Mutations in a minibinder against a toprim domain-containing protein

The target is a toprim domain-containing protein from Streptosporangiaceae, and the sequence used may be a single domain of it. Its binding site is formed mainly by helices and loops, with hydrophobic side chains lying beside several acidic ones.

Target sequence: MRGSPAEEYLTSRALTPDSIRSFQLGYVADSMPGHEPYAGRLAIPYLSPDRVTLQIRFRRIGDGDGAKYLTVPGDTPRPFNTRALELDSPIICICEGEMDAITATQAALPAIAIPGVSAWRKEWALALHQYDHVFVLADNDDKGQGKKLGETIAKHSDNVRIVLMPEGHDVNSFVQEHGSQALLEKVGINDQ

Starting sequence of the 63-residue minibinder: FLKLEDVPFKAKVLHVSIKKLRSKQLSGYMVHVILSNGDLYFFYGKSLEEAKRKAEEARRRNQ

Co-folded model of the target and the binder:
Amino acid sequence: MRGSPAEEYLTSRALTPDSIRSFQLGYVADSMPGHEPYAGRLAIPYLSPDRVTLQIRFRRIGDGDGAKYLTVPGDTPRPFNTRALELDSPIICICEGEMDAITATQAALPAIAIPGVSAWRKEWALALHQYDHVFVLADNDDKGQGKKLGETIAKHSDNVRIVLMPEGHDVNSFVQEHGSQALLEKVGINDQ
Amino acid sequence: FLKLEDVPFKAKVLHVSIKKLRSKQLSGYMVHVILSNGDLYFFYGKSLEEAKRKAEEARRRNQ
């Protein structure tokens, strides 16, 4: 990871060295036979609370052609950073993207990512009932997928609040521009 | 004590944790189960024994 294009990219996205290490973010160097599609991508492992790799998503670095994310054939959508659900906290945050969940974690918010409605299962609403507040930190893009995810989750739990980012932002870009304290204020943790 | 490894769900049990719930919304216990294929389950009970019993019943149904 150190000195790689991935480390430079992650630093430019305001991810800390501690987060890179803690989330075991990696870089796929030159392709190996059978692994050509993954070369040059950021490797994002989905870790169990015991830090066992359950699956890996591969994110394009920069503005190149091709899909933004690749997975291994046979993988199914699943939540990212489920260790956050084991913390003794009155709140939980739900992000759509892994970068957003890492960014929220850096701001001291317990956060998971659910990458799209297909990664949500209504049976998990039971786990949300334990919280005083569930914050869905929703991307604000022209497709509205983050707001749709938040609305889907809110059907099954009445403690869900959708926190929509400013237009054109996700959680990561918002914090890059305005800082972590601005995220905390947007979530409303500092009640006056 | 919960033992899930004797009769697997769809895959081997990878991780089990137990959380005592202290929120105003829900008190009791939550059992978190993660399988080796990454599948995630939650089992709630007002007592730890109830939460464990639900996990055991779910394990049997996936035989």

All structures and binding effects described here are inferred by computation, and none has been observed experimentally.

In the starting model, three binder strands lie against the site. Binder M30, H32, L40, F42 and Y44 cover a largely hydrophobic surface that includes target L85, W124, L126 and A127, while binder L14, H15 and I34 meet the target segment from P49 to L54. The binder loop from L21 to L26 reaches target D88 and the stretch from H129 to D132. Each design is made from, and compared with, the best sequence so far, called the parent sequence. Mutations always refer to binder residues.

(1) M30→Y is predicted to be a large regression from the parent sequence in binding to the target. M30, on the binder's second strand, rests against target L126. With tyrosine there, the complex cannot be modelled reliably, so the new contacts are unknown. A rigid ring may be too bulky for a space that flexible methionine can fit. The mutation is dropped.

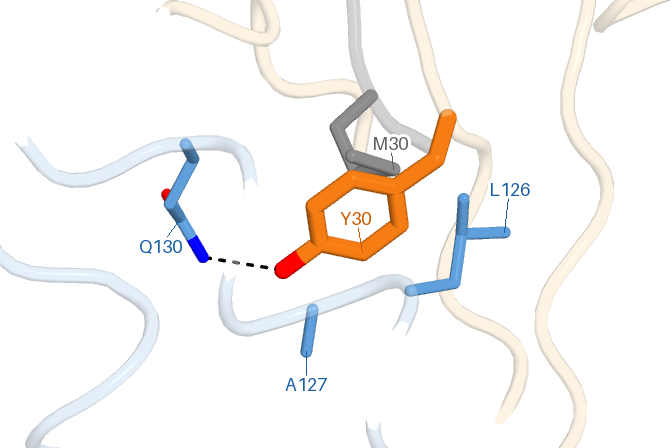
M30→Y with target L126, A127 and Q130, showing the old side chain in gray, the new one in orange and target residues in blue. Here and below, any dashes link polar atoms that lie close in one sampled model; the text follows the consensus of the predictions, so the two can differ.

(2) The predicted binding outcome for S23→L, relative to the parent sequence, is a large loss. This loop serine forms a hydrogen bond to the backbone of target Q130, and the leucine design has no dependable placement on the target. Leucine is larger and has no hydroxyl, so either crowding or the missing bond could be responsible. S23 stays.

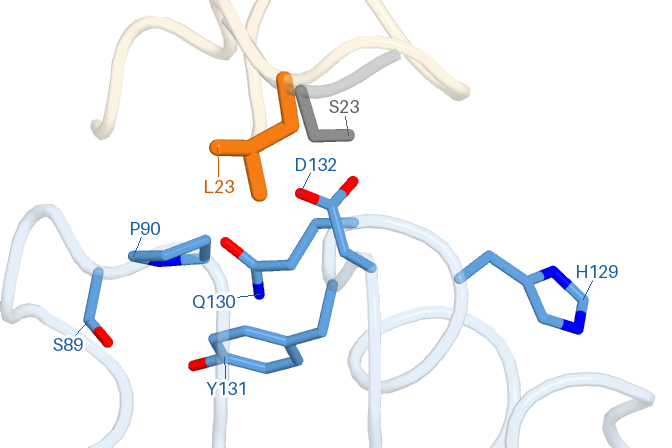
S23→L with target S89, P90 and H129 to D132.

(3) Introduced into the parent sequence, K24→R produces essentially no change in predicted binding. Lysine and arginine both only graze target D132 from this loop position. Exchanging one positive side chain for another at the rim of the interface appears to matter little, and K24 is retained.

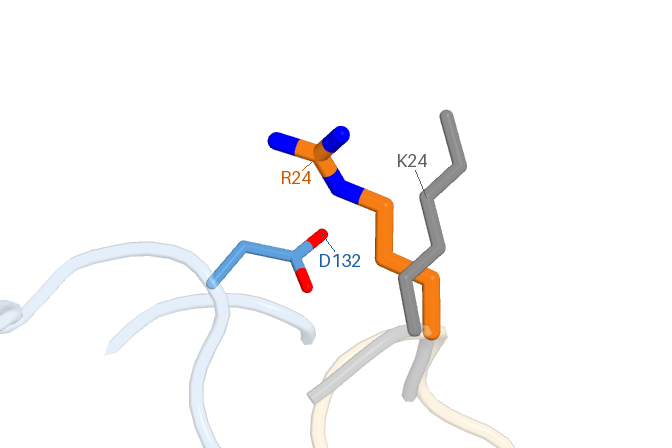
K24→R with target D132.

(4) H15→F renders the binder more potent in predicted binding than the parent sequence. On the first strand, histidine lies against target P49 and D50 and forms hydrogen bonds to D50 and E86. Phenylalanine gives up those bonds and packs against all three residues, suggesting that a nonpolar aromatic face is worth more here than polar bonding. Elsewhere, binder S23 gains a hydrogen bond to the backbone of target H129 and contact with Q130 and Y131, while binder K19, L26 and I34 each lose some packing. This design becomes the parent sequence.

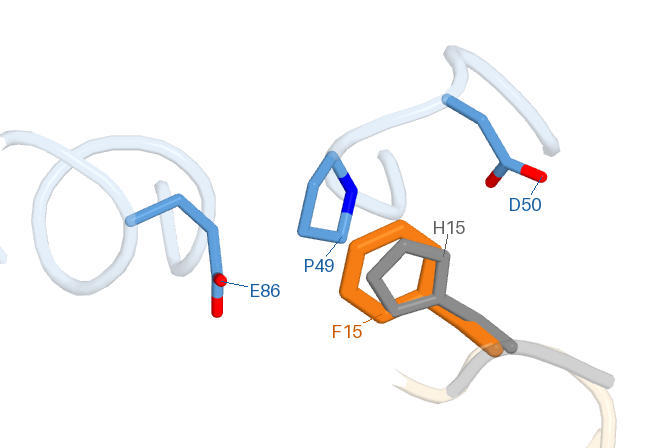
H15→F with target P49, D50 and E86.

(5) S47→T represents no appreciable change from the parent sequence in computed binding. Neither residue makes a persistent contact with the target from this loop, which is consistent with the extra methyl group having little effect. The mutation is not carried forward.

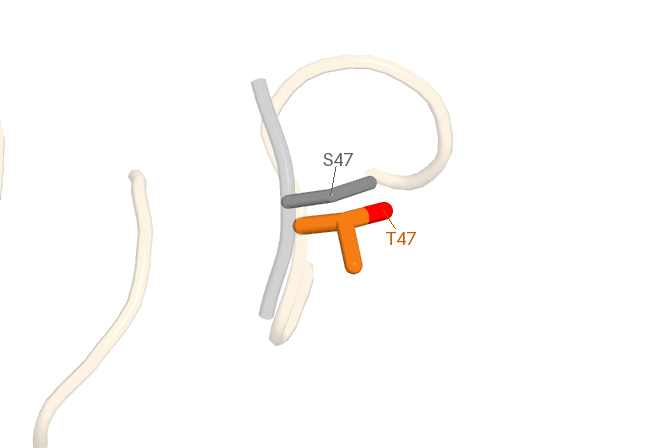
S47→T, with no target residue near enough to be drawn.

(6) For L40→H, the modelled binding outcome against the parent sequence is a large loss. L40, on the third strand, packs against target W124 and also forms a hydrogen bond to it through the binder backbone. Histidine makes neither contact and lies against target P79 and T82 instead. Binder H32 also loses its packing with target L85, although binder I34 and G38 gain contacts. The polar ring is probably a poor substitute for an aliphatic side chain beside the tryptophan, and L40 is kept.

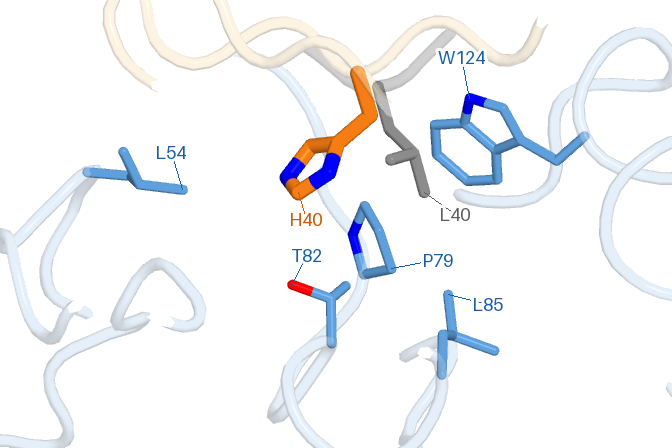
L40→H with target L54, P79, T82, L85 and W124.

(7) Placed in the parent sequence, F15→L produces a large loss in predicted binding. Phenylalanine covers target P49, D50 and E86, whereas the leucine design yields no trustworthy model of the complex. Both histidine and phenylalanine support an interface, so a flat ring against the proline may be what matters, with hydrophobicity alone being insufficient. F15 remains.

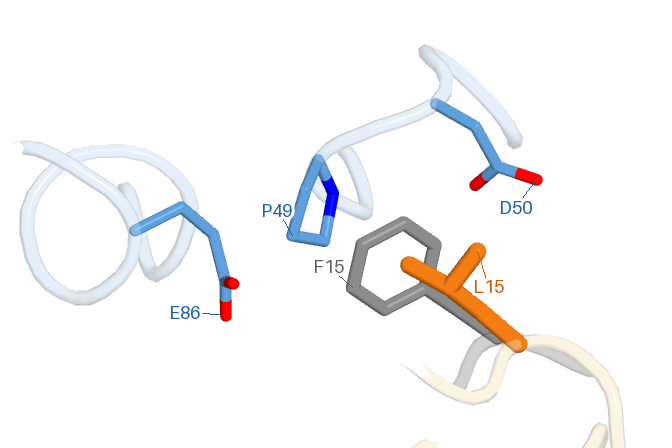
F15→L with target P49, D50 and E86.

(8) F15→E/S23→V/M30→Y/D39→E is predicted to render the binder far less potent than the parent sequence. In the parent, F15 meets target P49, D50 and E86, S23 bonds to the backbone of target H129 and Q130, M30 touches target L126, and D39 forms a salt bridge with target R78. No reliable arrangement emerges for the new design. Glutamate at position 15 could repel its acidic neighbours, valine lacks serine's hydroxyl, and M30→Y is already unfavorable alone, but their shares in this result cannot be separated. None is adopted.

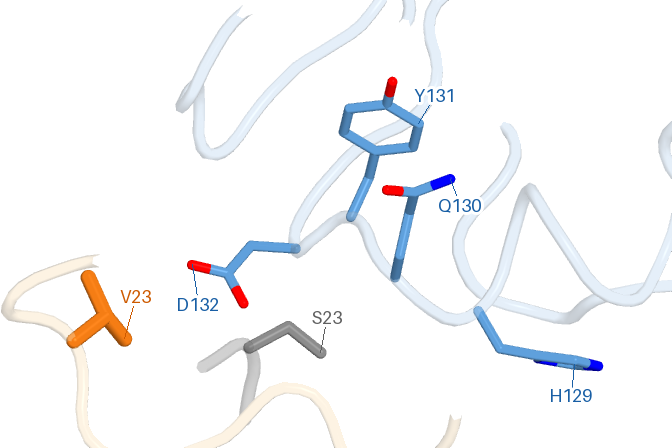
S23→V with target H129 to D132, with the variant laid onto the earlier design's pose.

(9) L26→S is a regression from the parent sequence in predicted binding. The loop leucine packs against target H129, and serine replaces that contact with a hydrogen bond to the same residue's backbone. Binder S23 loses its bond to the backbone of target Q130, while binder K19 and H32 gain contacts with that glutamine. The new interactions apparently do not make up for those lost, and L26 is retained.

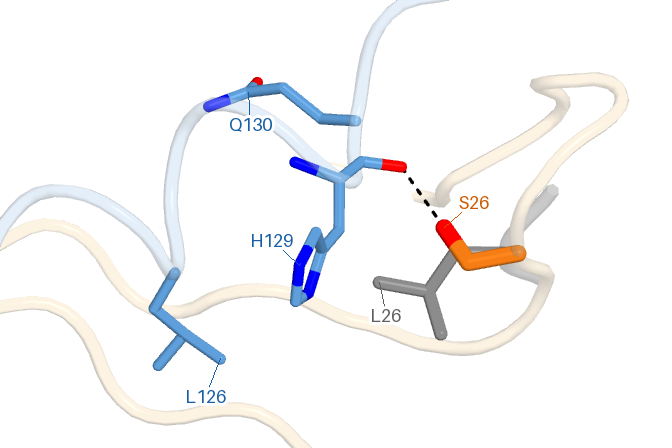
L26→S with target L126, H129 and Q130.

(10) The computed binding outcome for D39→W, compared with the parent sequence, is a large loss. D39, on the third strand, pairs with target R78, and with tryptophan the binder's position becomes uncertain. Removing the complementary charge and adding a bulky ring are both plausible causes. The parent sequence is unchanged.

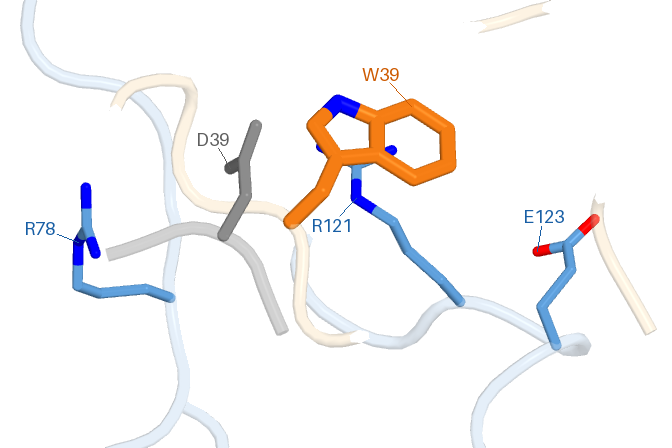
D39→W with target R78, R121 and E123.

(11) Introduced together into the parent sequence, F15→Y/S23→T/L26→I/N37→Q produces a large loss in expected binding. The original residues engage separate parts of the site: F15 at target P49, D50 and E86, S23 and L26 around target H129, and N37 at target R78. Each mutation is chemically modest, yet the complex cannot be modelled with confidence, so contacts do not identify the cause. The set is discarded.

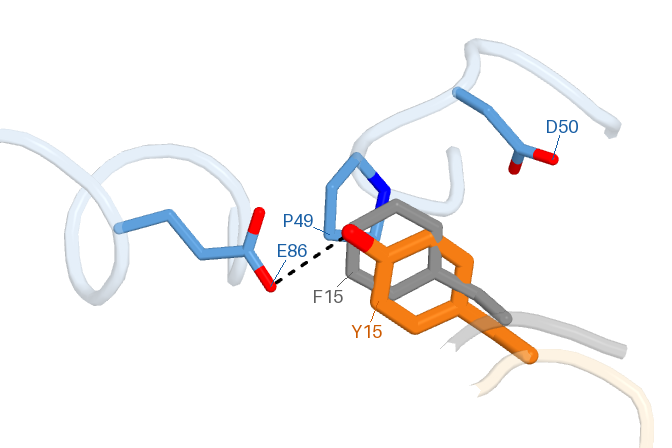
F15→Y with target P49, D50 and E86.

(12) K54→L renders the binder far more potent in predicted binding than the parent sequence. Position 54 lies in the binder's helix, where neither residue has a lasting contact with the target, so direct contacts do not explain the gain. Elsewhere, binder K19 trades hydrogen bonds to target Q130 and the backbone of L85 and L87 for a bond to the backbone of E86 and packing against Q130. Binder L21 gains contact with target H129. Leucine might stabilize the fold or shift how the helix supports the strands, but this is conjecture. This design becomes the parent sequence.

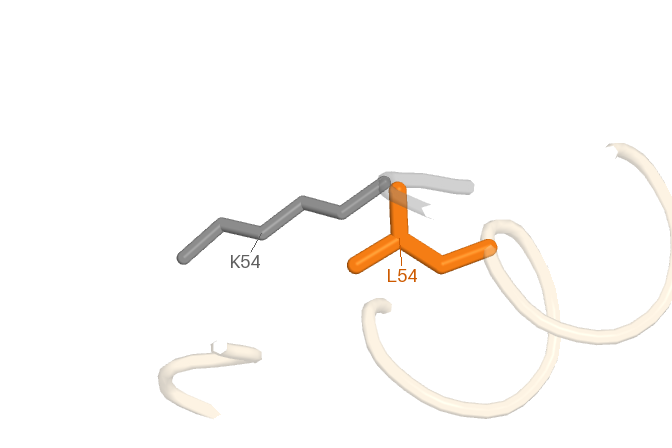
K54→L, with no target residue near enough to be drawn.

(13) R22→K marks a regression from the parent sequence in modelled binding. The loop arginine forms a salt bridge with target D88 and lies against P90, Q130 and Y131. Lysine keeps the Q130 contact and a backbone-to-backbone hydrogen bond with target H129 but loses the rest, and binder K19 pairs with target D88 instead. Since the charge is unchanged, arginine's reach and broad, flat guanidinium group probably account for the difference. R22 stays.

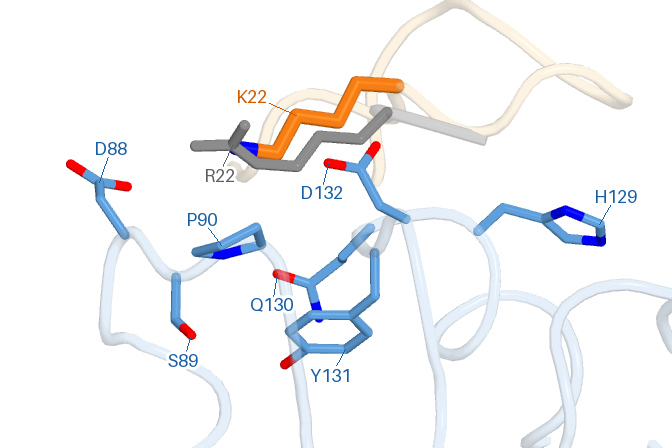
R22→K with target D88 to P90 and H129 to D132.

(14) The predicted binding outcome for F1→M/S23→T/M30→V/Y44→H, relative to the parent sequence, is a gain. M1 and H44 touch target L126 as their predecessors do. T23 preserves serine's hydrogen bonds to target H129 and adds packing against N159. V30 stays on target L126 while exchanging contact with A127 for Q130. Binder R22 and H32 also gain hydrogen bonds to target Q130, and binder F42 loses contact with target L85. No single mutation can be credited, although threonine at position 23, also present in design 11, is evidently acceptable in this setting. All four enter the parent sequence.

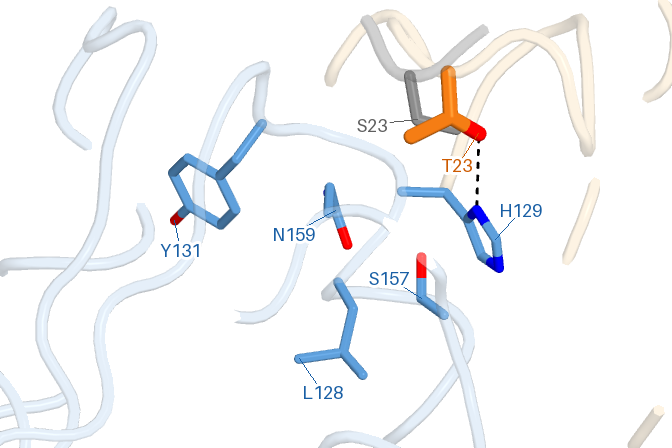
S23→T with target L128, H129, Y131, S157 and N159.

(15) In the parent sequence, F43→I produces no net change in predicted binding. Although its neighbours on the third strand both engage the target, position 43 only brushes target L126 with either side chain. Contacts of binder L2 with target E123 and of binder F15 with target D50 disappear without evident cost. F43 is retained.

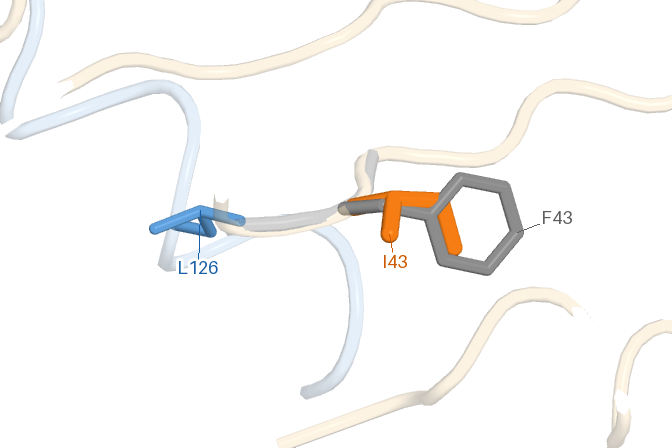
F43→I with target L126.

(16) K19→W is expected to render the binder far less potent than the parent sequence. From the first strand, lysine forms a salt bridge with target D88, bonds to the backbone of E86 and packs against E86 and Q130. Tryptophan contacts target L85, L126, A127 and Q130 and still forms a hydrogen bond to E86, but the salt bridge is gone. Binder M1, L2 and R22 lose packing, while binder Q25 and F42 gain some. The added hydrophobic contact seems not to compensate for the lost charge and the rearrangement around the ring. K19 is kept.

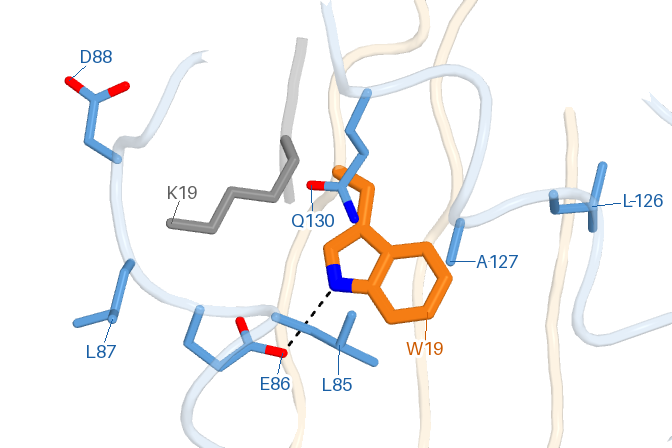
K19→W with target L85 to D88, L126, A127 and Q130.

The best design overall is design 14, which carries F1→M/H15→F/S23→T/M30→V/Y44→H/K54→L relative to the start. It is predicted to bind far better than the starting design, and its interface is modelled with confidence.

Final sequence: MLKLEDVPFKAKVLFVSIKKLRTKQLSGYVVHVILSNGDLYFFHGKSLEEAKRLAEEARRRNQ

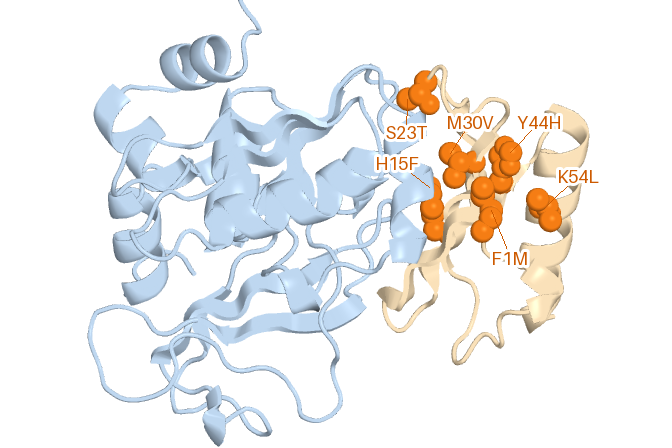
The whole final complex, with the target in pale blue, the binder in pale orange and side chains that differ from the start as orange spheres.

The predictions favor a binder that covers the target's hydrophobic surface with side chains of suitable size and meets the charges around it. On the strands, they favor phenylalanine at binder position 15 against target P49, D50 and E86, leucine at position 40 by target P79 and W124, and valine or methionine at position 30 against target L126. Binder H32, I34 and F42 also contribute packing, though alternatives are untested. The preferred charges are lysine at position 19 for target D88, aspartate at position 39 for target R78, and arginine at position 22, which pairs with target D88 or, in the final model, D132. Beside target H129, the binder loop does best with a small hydroxyl-bearing residue at position 23 and leucine at position 26. Away from the interface, leucine is strongly favored over lysine at position 54.

The predictions argue against bulky aromatic residues at binder positions 19, 30 and 39, leucine at 15 or 23, and polar replacements for the leucines at 26 and 40. They also disfavor lysine at position 22, where the shape of the side chain appears to matter in addition to its charge.